# Editing an antibody Fv against a Cupriavidus surface protein

The target is an RT0821/Lpp0805 family surface protein from Cupriavidus.

Target sequence: MNKAEKDELLRAINTLLDNGKDRTAAPWNYPAKGSRKEIKGTLTPLKTKTDQGQSCRQLNVRLQRAQQSGNWTGWFCKQSDGRWLSRSVSRD

Starting Fv, with each chain numbered sequentially: VH: EVKLQQSGAELARPGTSVKLSCKASGYTFTSHYMQWIKQRPGQGLEWIGAVDPGDGYTRFSQKFKGKATLTADKSSSTAYMQLSSLSSEDSAVYFCARDKPSSDSLFDYAMAYWGQGTSVTVSA VL: DIVMTQSQKFMSTSIGDRVSITCKASQNFLVYVAWYQQKPGQSPKLLIYSDDDRHTGVPDRFIGSESGTDFTLTISNMQSEDLADYFCQQSGYIPPAFGAGTKLELK

Modelled complex:
Amino acid sequence: MNKAEKDELLRAINTLLDNGKDRTAAPWNYPAKGSRKEIKGTLTPLKTKTDQGQSCRQLNVRLQRAQQSGNWTGWFCKQSDGRWLSRSVSRD
Amino acid sequence: EVKLQQSGAELARPGTSVKLSCKASGYTFTSHYMQWIKQRPGQGLEWIGAVDPGDGYTRFSQKFKGKATLTADKSSSTAYMQLSSLSSEDSAVYFCARDKPSSDSLFDYAMAYWGQGTSVTVSA
Amino acid sequence: DIVMTQSQKFMSTSIGDRVSITCKASQNFLVYVAWYQQKPGQSPKLLIYSDDDRHTGVPDRFIGSESGTDFTLTISNMQSEDLADYFCQQSGYIPPAFGAGTKLELK
């Protein structure tokens, strides 16, 4: 993914982690631009916990671009400035 | 102009402690994390940890938990790092750095502004 | 934790050449990469953030790019003042991680 695609995905993730319910899938898509094909995806919060004094949520991300696909699960923790930052992400 | 002014070089004996300072100016001190980085001679950069000067919240690299203590004083716009139980492995240059190259960066915690570094030498 | 690998510790180059320094991330899901220049006795200087954005005052000859898990700093017209150590860093995950560095030397 390029920077513009990452930034839009992270904006969607931050909004979803603030407002979304656990185990409720939300669609996310990035339109085709030039030679870069559309990305289709699903974002699903899975679990919510407190870890090291921070509110943390586990998120599953499934993405597809043409014949390429990916499935990631990772933890995001809310920072003191209100933003959600990733810790680590594993690819299934 | 963003400026980070670090305290002067330290010569210490093994088993003692040192406290390094980093005075910030040219921005709102409480609006950014203050990062701390170690560099041994001829070697790469190691992230030690960060402090949020707004509420004092800290994060550490696992390697530096129990070694480093990070604090911040809002009234003087100064961040501090204390290194405890010094050994020869702690001999290095220590940098403070402010993150975020732009105020509109939503996800970029790149270290845009660096202090000049403080040399710590631990010798018997 | 994200690991950043700079496999080349040293690179020989000539003034005027196009030089590419590579850094490999252990994954590229939401990884943001910064590049730093460091000269002897100095603190690091930020060159590139968010993969390809130049920091204020950085010359246009410094170009950041990404392909898969490979991140590249390219110097399109090598100058004598560009002889330095170069470090990559991921800034999207806690803890942040630095590459081991690549030193540019004259042939």

All structures and binding effects here are computed rather than measured, and they could be mistaken.

## CDR-L1, the heavy loops and the target helix

My read on light L30N is a large predicted loss in affinity. In the starting design, light Leu30 in CDR-L1 rests against Leu9 of the target helix, whereas the variant has no reliable placement. A polar amide probably makes a poor partner for that hydrocarbon side chain.

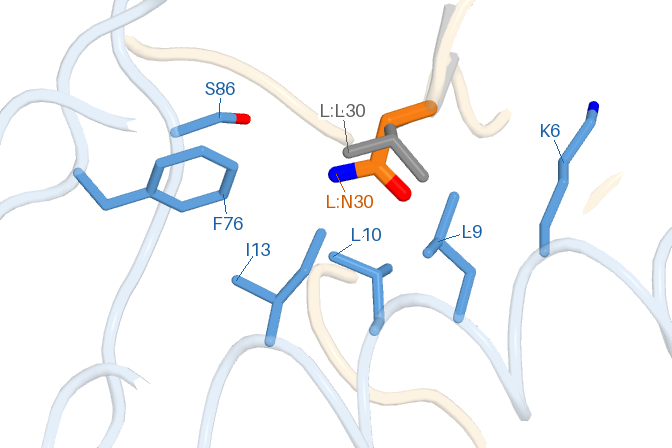
Light L30N overlaid on the earlier pose, with the old side chain gray, the new one orange, and target residues including Leu9 and Leu10 blue. In every panel, a dashed line is a polar contact in that particular model; some don't hold up in repeat predictions, and the text doesn't count them.

Heavy Y57H with light Y32L is predicted to be unfavorable. Heavy Tyr57 in CDR-H2 only grazes target Gln52, while light Tyr32 lies against target Lys6 and Leu10. The variant cannot be placed with confidence. Losing the light-chain ring seems the likelier cause, but the edits are not separated.

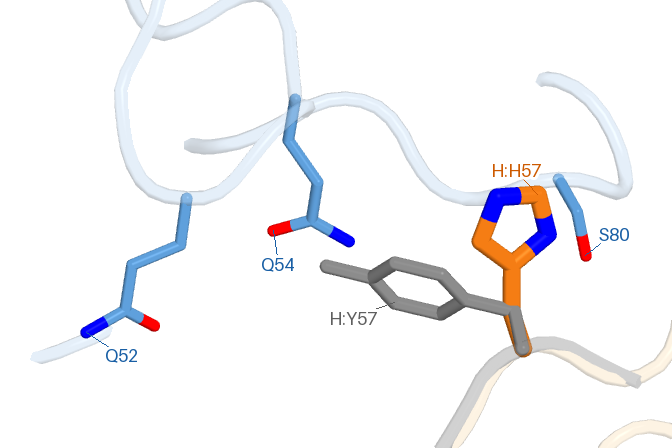
Heavy Y57H overlaid on the earlier pose, near target Gln52, Gln54 and Ser80.

If the binder takes on heavy F107M, heavy Y109S and light L30E, its engagement is expected to be impaired. The original residues meet target Leu10, Leu85 and Leu9, respectively, and no dependable pose survives their replacement. Serine and glutamate plausibly suit these leucines poorly. The starting design remains the running best.

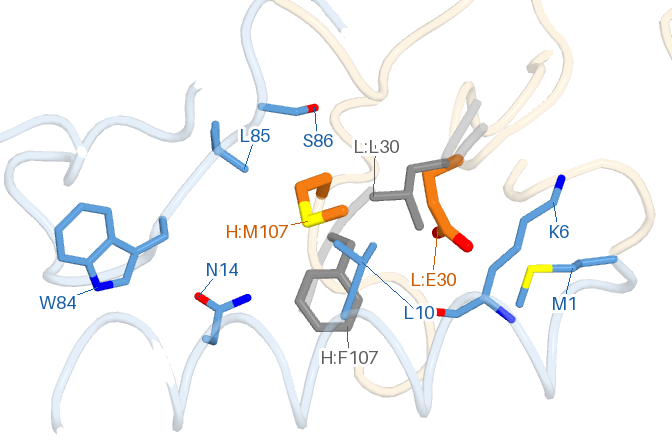
Heavy F107M and light L30E overlaid on the earlier pose, with target Lys6, Leu10, Asn14 and Leu85.

The heavy F107L variant gains predicted affinity. Heavy Phe107 in CDR-H3 contacts target Leu10; leucine keeps that contact and also reaches target Asp7 and Arg11. The position stays hydrophobic, so a better fit along the helix may explain the gain. This variant becomes the running best.

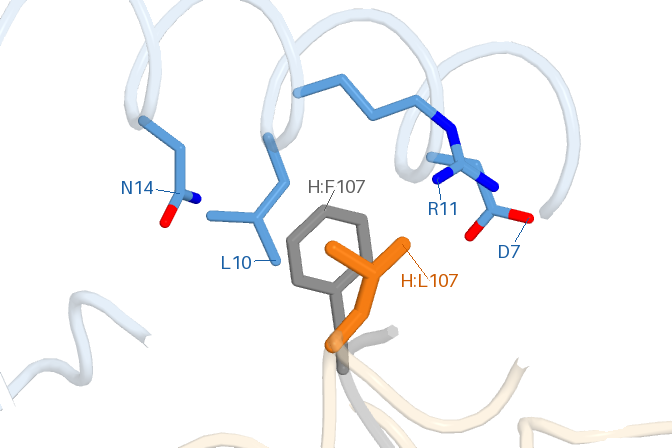
Heavy F107L beside target Asp7, Leu10, Arg11 and Asn14.

## CDR-L3 and the target's C-terminal stretch

I'd call light D52S with light Y93G a loser for predicted binding, by a wide margin. Light Asp52 in CDR-L2 sits against target Lys3, and light Tyr93 in CDR-L3 against target Ser86. The variant finds no convincing pose. In this background, giving up both an acid near lysine and an aromatic ring may remove too much support.

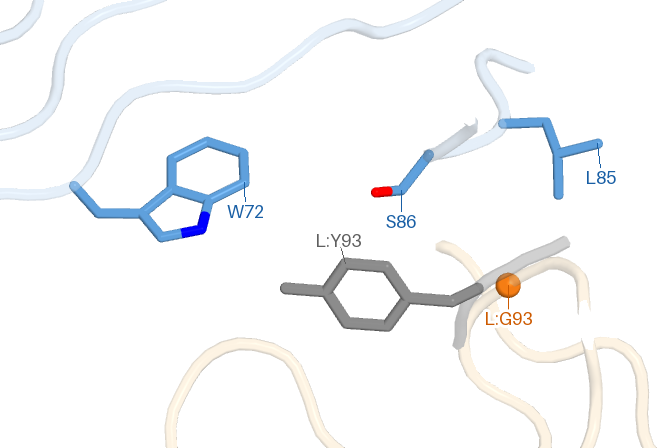
Light Y93G near target Trp72, Leu85 and Ser86.

Heavy Y109F with light I94E is computed to be favorable. Light Ile94 contacts target Leu85 and Arg87 and pairs its backbone with target Ser86. In a shifted pose, glutamate instead forms a salt bridge with target Arg87 and hydrogen bonds with target Ser88. Heavy position 109 gives up target Arg83 and Leu85 and just brushes Arg87.

Elsewhere, heavy Tyr57 gains a hydrogen bond to target Gln54, and heavy Arg59 engages target Arg87 and Ser88. Charge pairing is an appealing explanation, though neither edit is tested alone. Both carry forward.

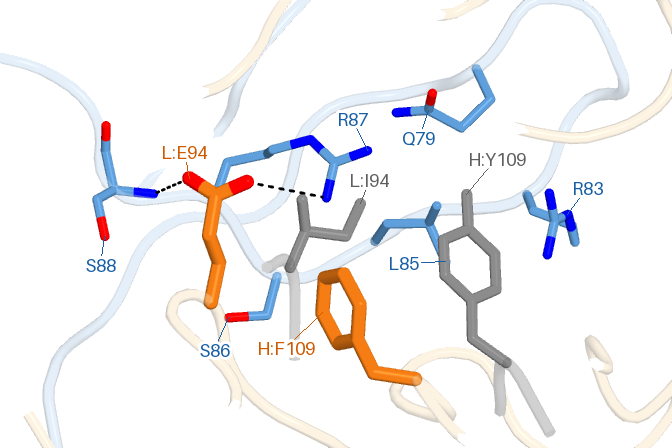
Light I94E and heavy Y109F with target Arg83, Leu85, Arg87 and Ser88.

## CDR-H3 and CDR-L1 around target Leu10

With heavy S102Y and heavy S103D, modelled engagement is severely impaired. Neither position touches the target consistently, before or after. Light Leu30 loses target Lys6, and light Glu94 loses a backbone hydrogen bond to target Ser88. The local contacts do not explain this result; an altered loop shape is one possibility.

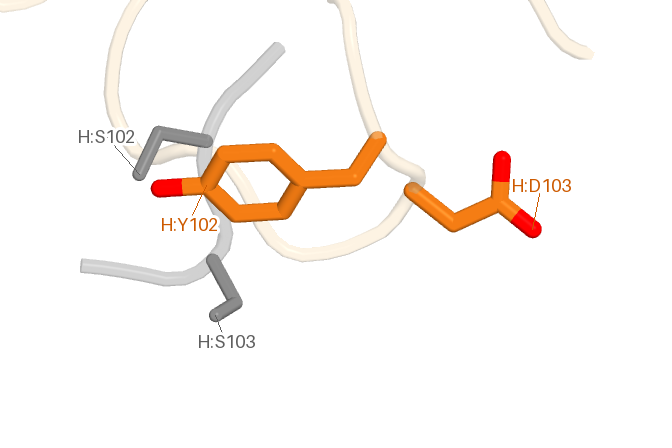
Heavy S102Y and S103D, with the old binder overlaid on the new pose and no target residue close enough to draw.

The light Y32H variant loses a great deal of predicted affinity. Light Tyr32 covers target Lys6 and Leu10 and hydrogen bonds to both the side chain and backbone of target Asp7. With histidine, the placement becomes uncertain. Its smaller ring probably cannot match tyrosine's surface or the reach of its hydroxyl.

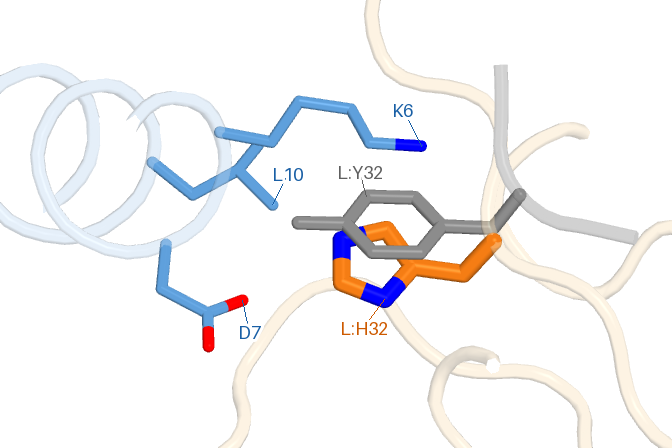
Light Y32H beside target Lys6, Asp7 and Leu10.

I read heavy Y57F, L106Y and F109G together as a large predicted loss. Heavy Phe57 stays against target Gln52 and Gln54 but loses the hydrogen bond to the latter. Heavy Leu106 rests on target Leu10 and Asn14, whereas tyrosine only skims target Asn14, Arg83 and Trp84. Heavy position 109 trades a faint touch on target Arg87 for one on Arg83.

Light Glu94 also loses its salt bridge, although it picks up target Leu85 and Ser86. No single edit can be blamed.

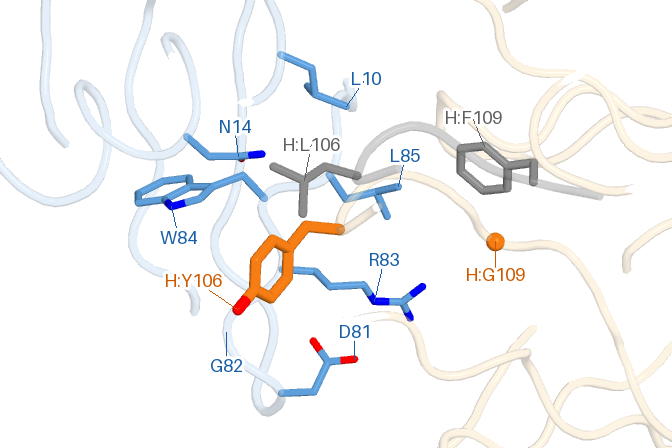
Heavy L106Y and F109G with target Leu10, Asn14, Arg83 and Trp84.

Light L30E on its own is predicted to be strongly unfavorable. Light Leu30 lies against target Lys6 and Leu9, and glutamate leaves no trustworthy pose. Despite the nearby lysine, this site appears to want a nonpolar side chain, as the asparagine variant also suggests.

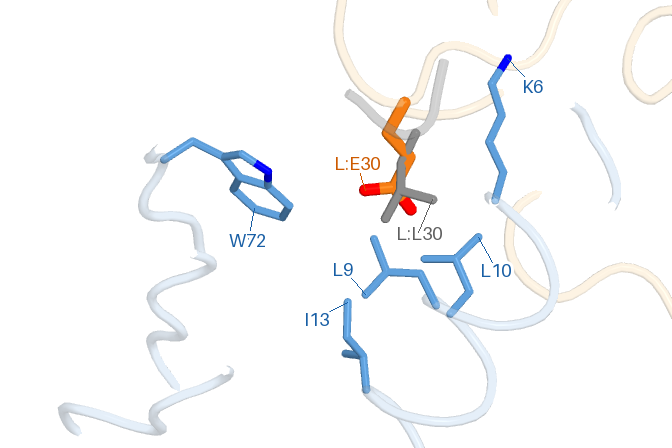
Light L30E among target Lys6, Leu9, Leu10, Ile13 and Trp72.

If the binder takes on heavy L106D, its engagement is expected to fall sharply. Aspartate keeps leucine's contact with target Leu10 but drops target Asn14. Light Tyr32 also comes off target Leu10, and light Glu66 loses its hydrogen bond to target Lys3. Holding a charge against leucine probably costs hydration with little in return.

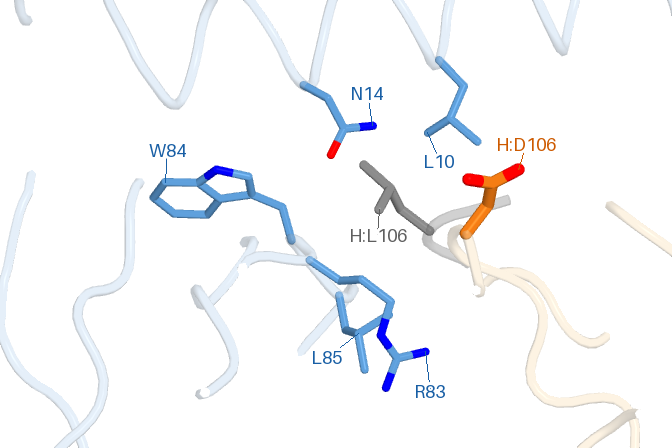
Heavy L106D near target Leu10, Asn14 and Trp84.

The variant with heavy L106F, light Y32G and light E94S loses much of its predicted affinity. It adopts a different pose, in which heavy position 106 leaves target Leu10 and Asn14 for Ile13, Val61, Trp72 and Phe76. Light Gly32 keeps none of tyrosine's hold on the helix, and light Ser94 merely grazes target Asp92, away from Arg87 and Ser88. The new hydrophobic contacts apparently cannot repay those losses, and the running best is unchanged.

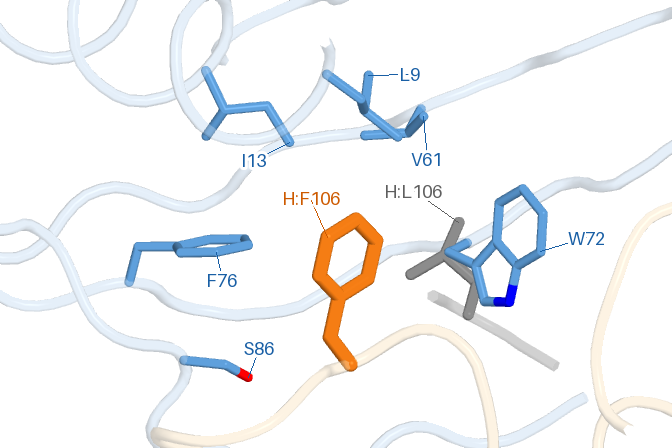
Heavy L106F with target Ile13, Val61, Trp72 and Phe76, the old binder overlaid on the new pose.

## Across the target's helix and strands

I'd call heavy L107Y with light D52S and light Y93G a winner for predicted binding. In the running best, heavy Leu107 has only a glancing contact with target Leu10; tyrosine lies along target Leu10, Arg11 and Asn14. Light Ser52 loosens the contact with target Lys3, and light position 93 leaves target Trp72 to brush Leu85 and Ser86.

The pose shifts, and target Arg83 gains a salt bridge with heavy Asp99 and a backbone hydrogen bond from heavy Asp108. Heavy Tyr57 trades target Gln54 for Gly53, and heavy Arg59 releases target Ser88. The same light edits fare badly earlier, which points toward the larger ring at heavy 107, but the background has changed too, so credit is uncertain. All three edits join the running best.

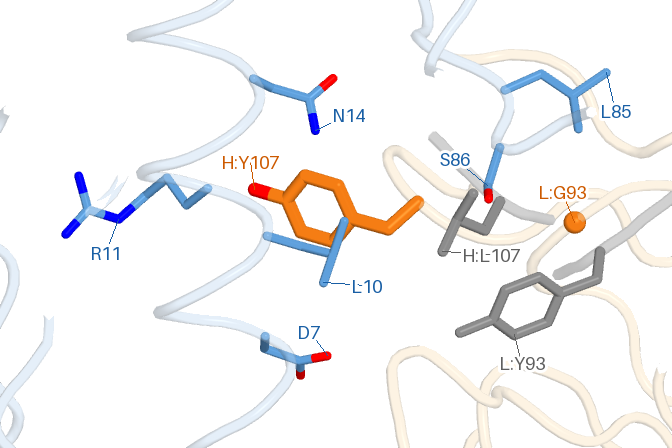
Heavy L107Y and light Y93G with target Leu10, Arg11, Asn14, Leu85 and Ser86, the old binder overlaid on the new pose.

My read on heavy Y33F with light L30H is a steep drop in predicted affinity. Heavy Tyr33 in CDR-H1 hydrogen bonds to target Gln54, while phenylalanine, lacking the hydroxyl, settles against target Gln79. Light Leu30 now nestles among target Leu10, Trp72 and Phe76; histidine keeps Leu10 but exchanges the aromatics for target Ser86. Either loss could be responsible.

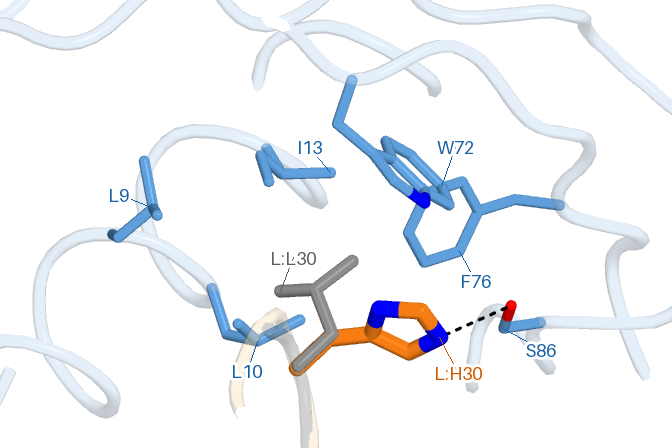
Light L30H among target Leu10, Trp72, Phe76 and Ser86.

Heavy L106M is computed to be highly unfavorable. Leucine hardly reaches target Arg83, whereas methionine lies against it and adds a backbone hydrogen bond. Other packing appears at target Gln54 and Lys3, but backbone hydrogen bonds from heavy Asp108 to target Arg83 and from light Ser50 to target Lys3 disappear. This mixed exchange does not explain so large a loss.

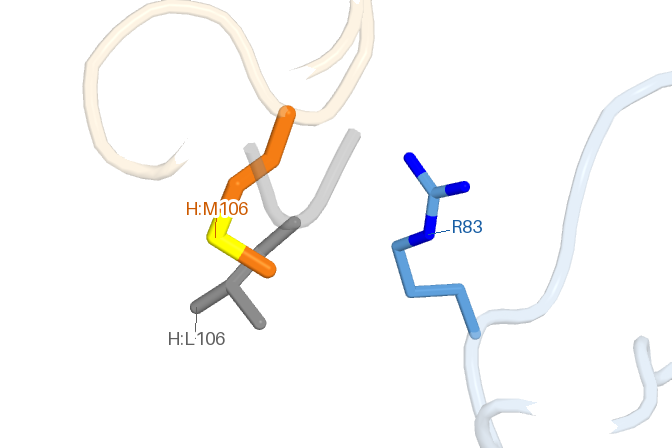
Heavy L106M beside target Arg83.

If the binder takes on heavy D99V and heavy D108W, predicted engagement is greatly impaired. Valine escapes the like charge of target Asp81 but forfeits the salt bridge to target Arg83. Tryptophan replaces a backbone hydrogen bond to that arginine with broad contact over target Gln79, Arg83, Trp84 and Leu85. The pose moves, taking heavy Tyr33 off target Gln54 and heavy Tyr107 off target Leu10. The added bulk seems a poor substitute for the polar pairing.

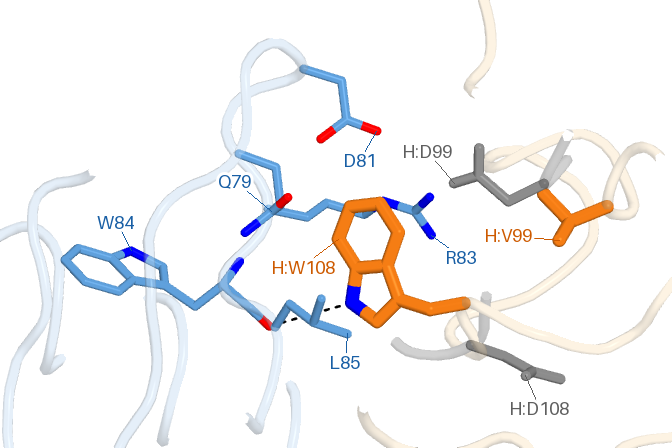
Heavy D108W and D99V with target Gln79, Asp81, Arg83, Trp84 and Leu85.

The light G93F variant loses predicted affinity. Where glycine skims target Leu85 and Ser86, phenylalanine presses on target Trp72 and Ser86. The binder shifts, and CDR-L1 gains contact with target Leu9 and Leu63, but heavy Asp99 loses its salt bridge and heavy Tyr107 loses target Arg11. In this background, a ring here may favor the light chain's fit at the expense of CDR-H3.

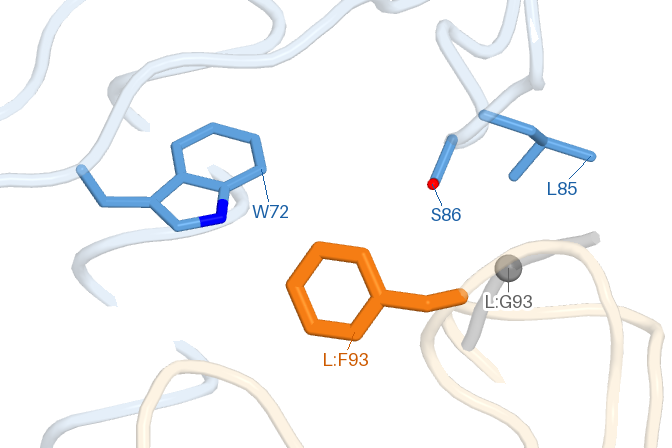
Light G93F near target Trp72, Leu85 and Ser86.

I'd call heavy Y107F with light S52D and light E94T a major loser for modelled binding. The Fv sits differently, with heavy position 107 leaving the helix for target Val61 and Trp72. Light Asp52 lacks even serine's faint contact with target Lys3. Light Thr94 hydrogen bonds to the backbone of target Ser90, abandoning glutamate's contacts with target Leu85, Ser86 and Arg87. The individual effects cannot be untangled, and none of these edits is kept.

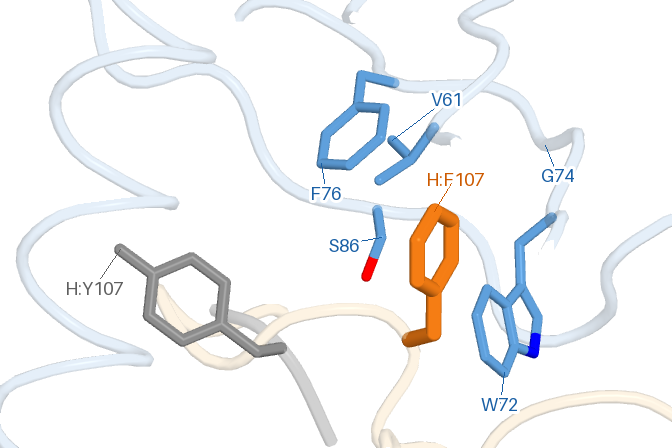
Heavy Y107F with target Val61, Trp72 and Phe76, the old binder overlaid on the new pose.

## The whole interface

The overall best design carries heavy F107Y and Y109F with light D52S, Y93G and I94E. It is predicted to bind far better than the start, with a confidently modelled interface.

Its sequence: VH: EVKLQQSGAELARPGTSVKLSCKASGYTFTSHYMQWIKQRPGQGLEWIGAVDPGDGYTRFSQKFKGKATLTADKSSSTAYMQLSSLSSEDSAVYFCARDKPSSDSLYDFAMAYWGQGTSVTVSA VL: DIVMTQSQKFMSTSIGDRVSITCKASQNFLVYVAWYQQKPGQSPKLLIYSDSDRHTGVPDRFIGSESGTDFTLTISNMQSEDLADYFCQQSGGEPPAFGAGTKLELK

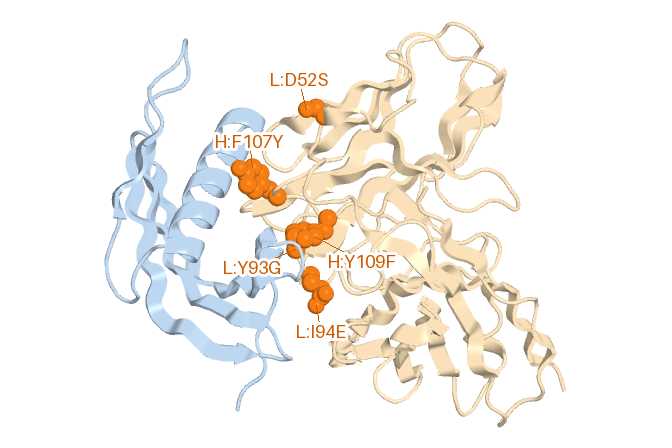
The whole final complex, with the target pale blue, the binder pale orange and the side chains that differ from the start as orange spheres.

Along the target helix, the predictions favor hydrophobic cover edged with polar contacts. Light 30 suits a nonpolar leucine, which joins light Phe29 on the patch formed by target Leu9, Leu10, Val61, Trp72 and Phe76. Light 32 suits tyrosine, with its ring on target Lys6 and Leu10 and a hydrogen bond to Asp7. Heavy Tyr107 extends the cover to target Arg11 and Asn14, while light Asp51 and Asp53, never edited, pair with target Lys6 and Lys3.

From target Arg83 to Arg87, the favored design has an acid at heavy 99, CDR-H3 backbone hydrogen bonds to target Arg83, and phenylalanine at heavy 109 over target Trp84 and Leu85. Light Glu94 lies beside target Arg87, with a small residue preferred at light 93 in this pose. Support for heavy Asp99, Tyr107 and Phe109 and for light Glu94 comes from combined edits, so it is less certain.

The predictions argue against polar or charged residues at light 30, smaller side chains at light 32, and the replacements tried for heavy Leu106, even where its contacts look minor. They also discourage added bulk that wins local contact while pulling the binder away from the helix or from its salt bridge with target Arg83.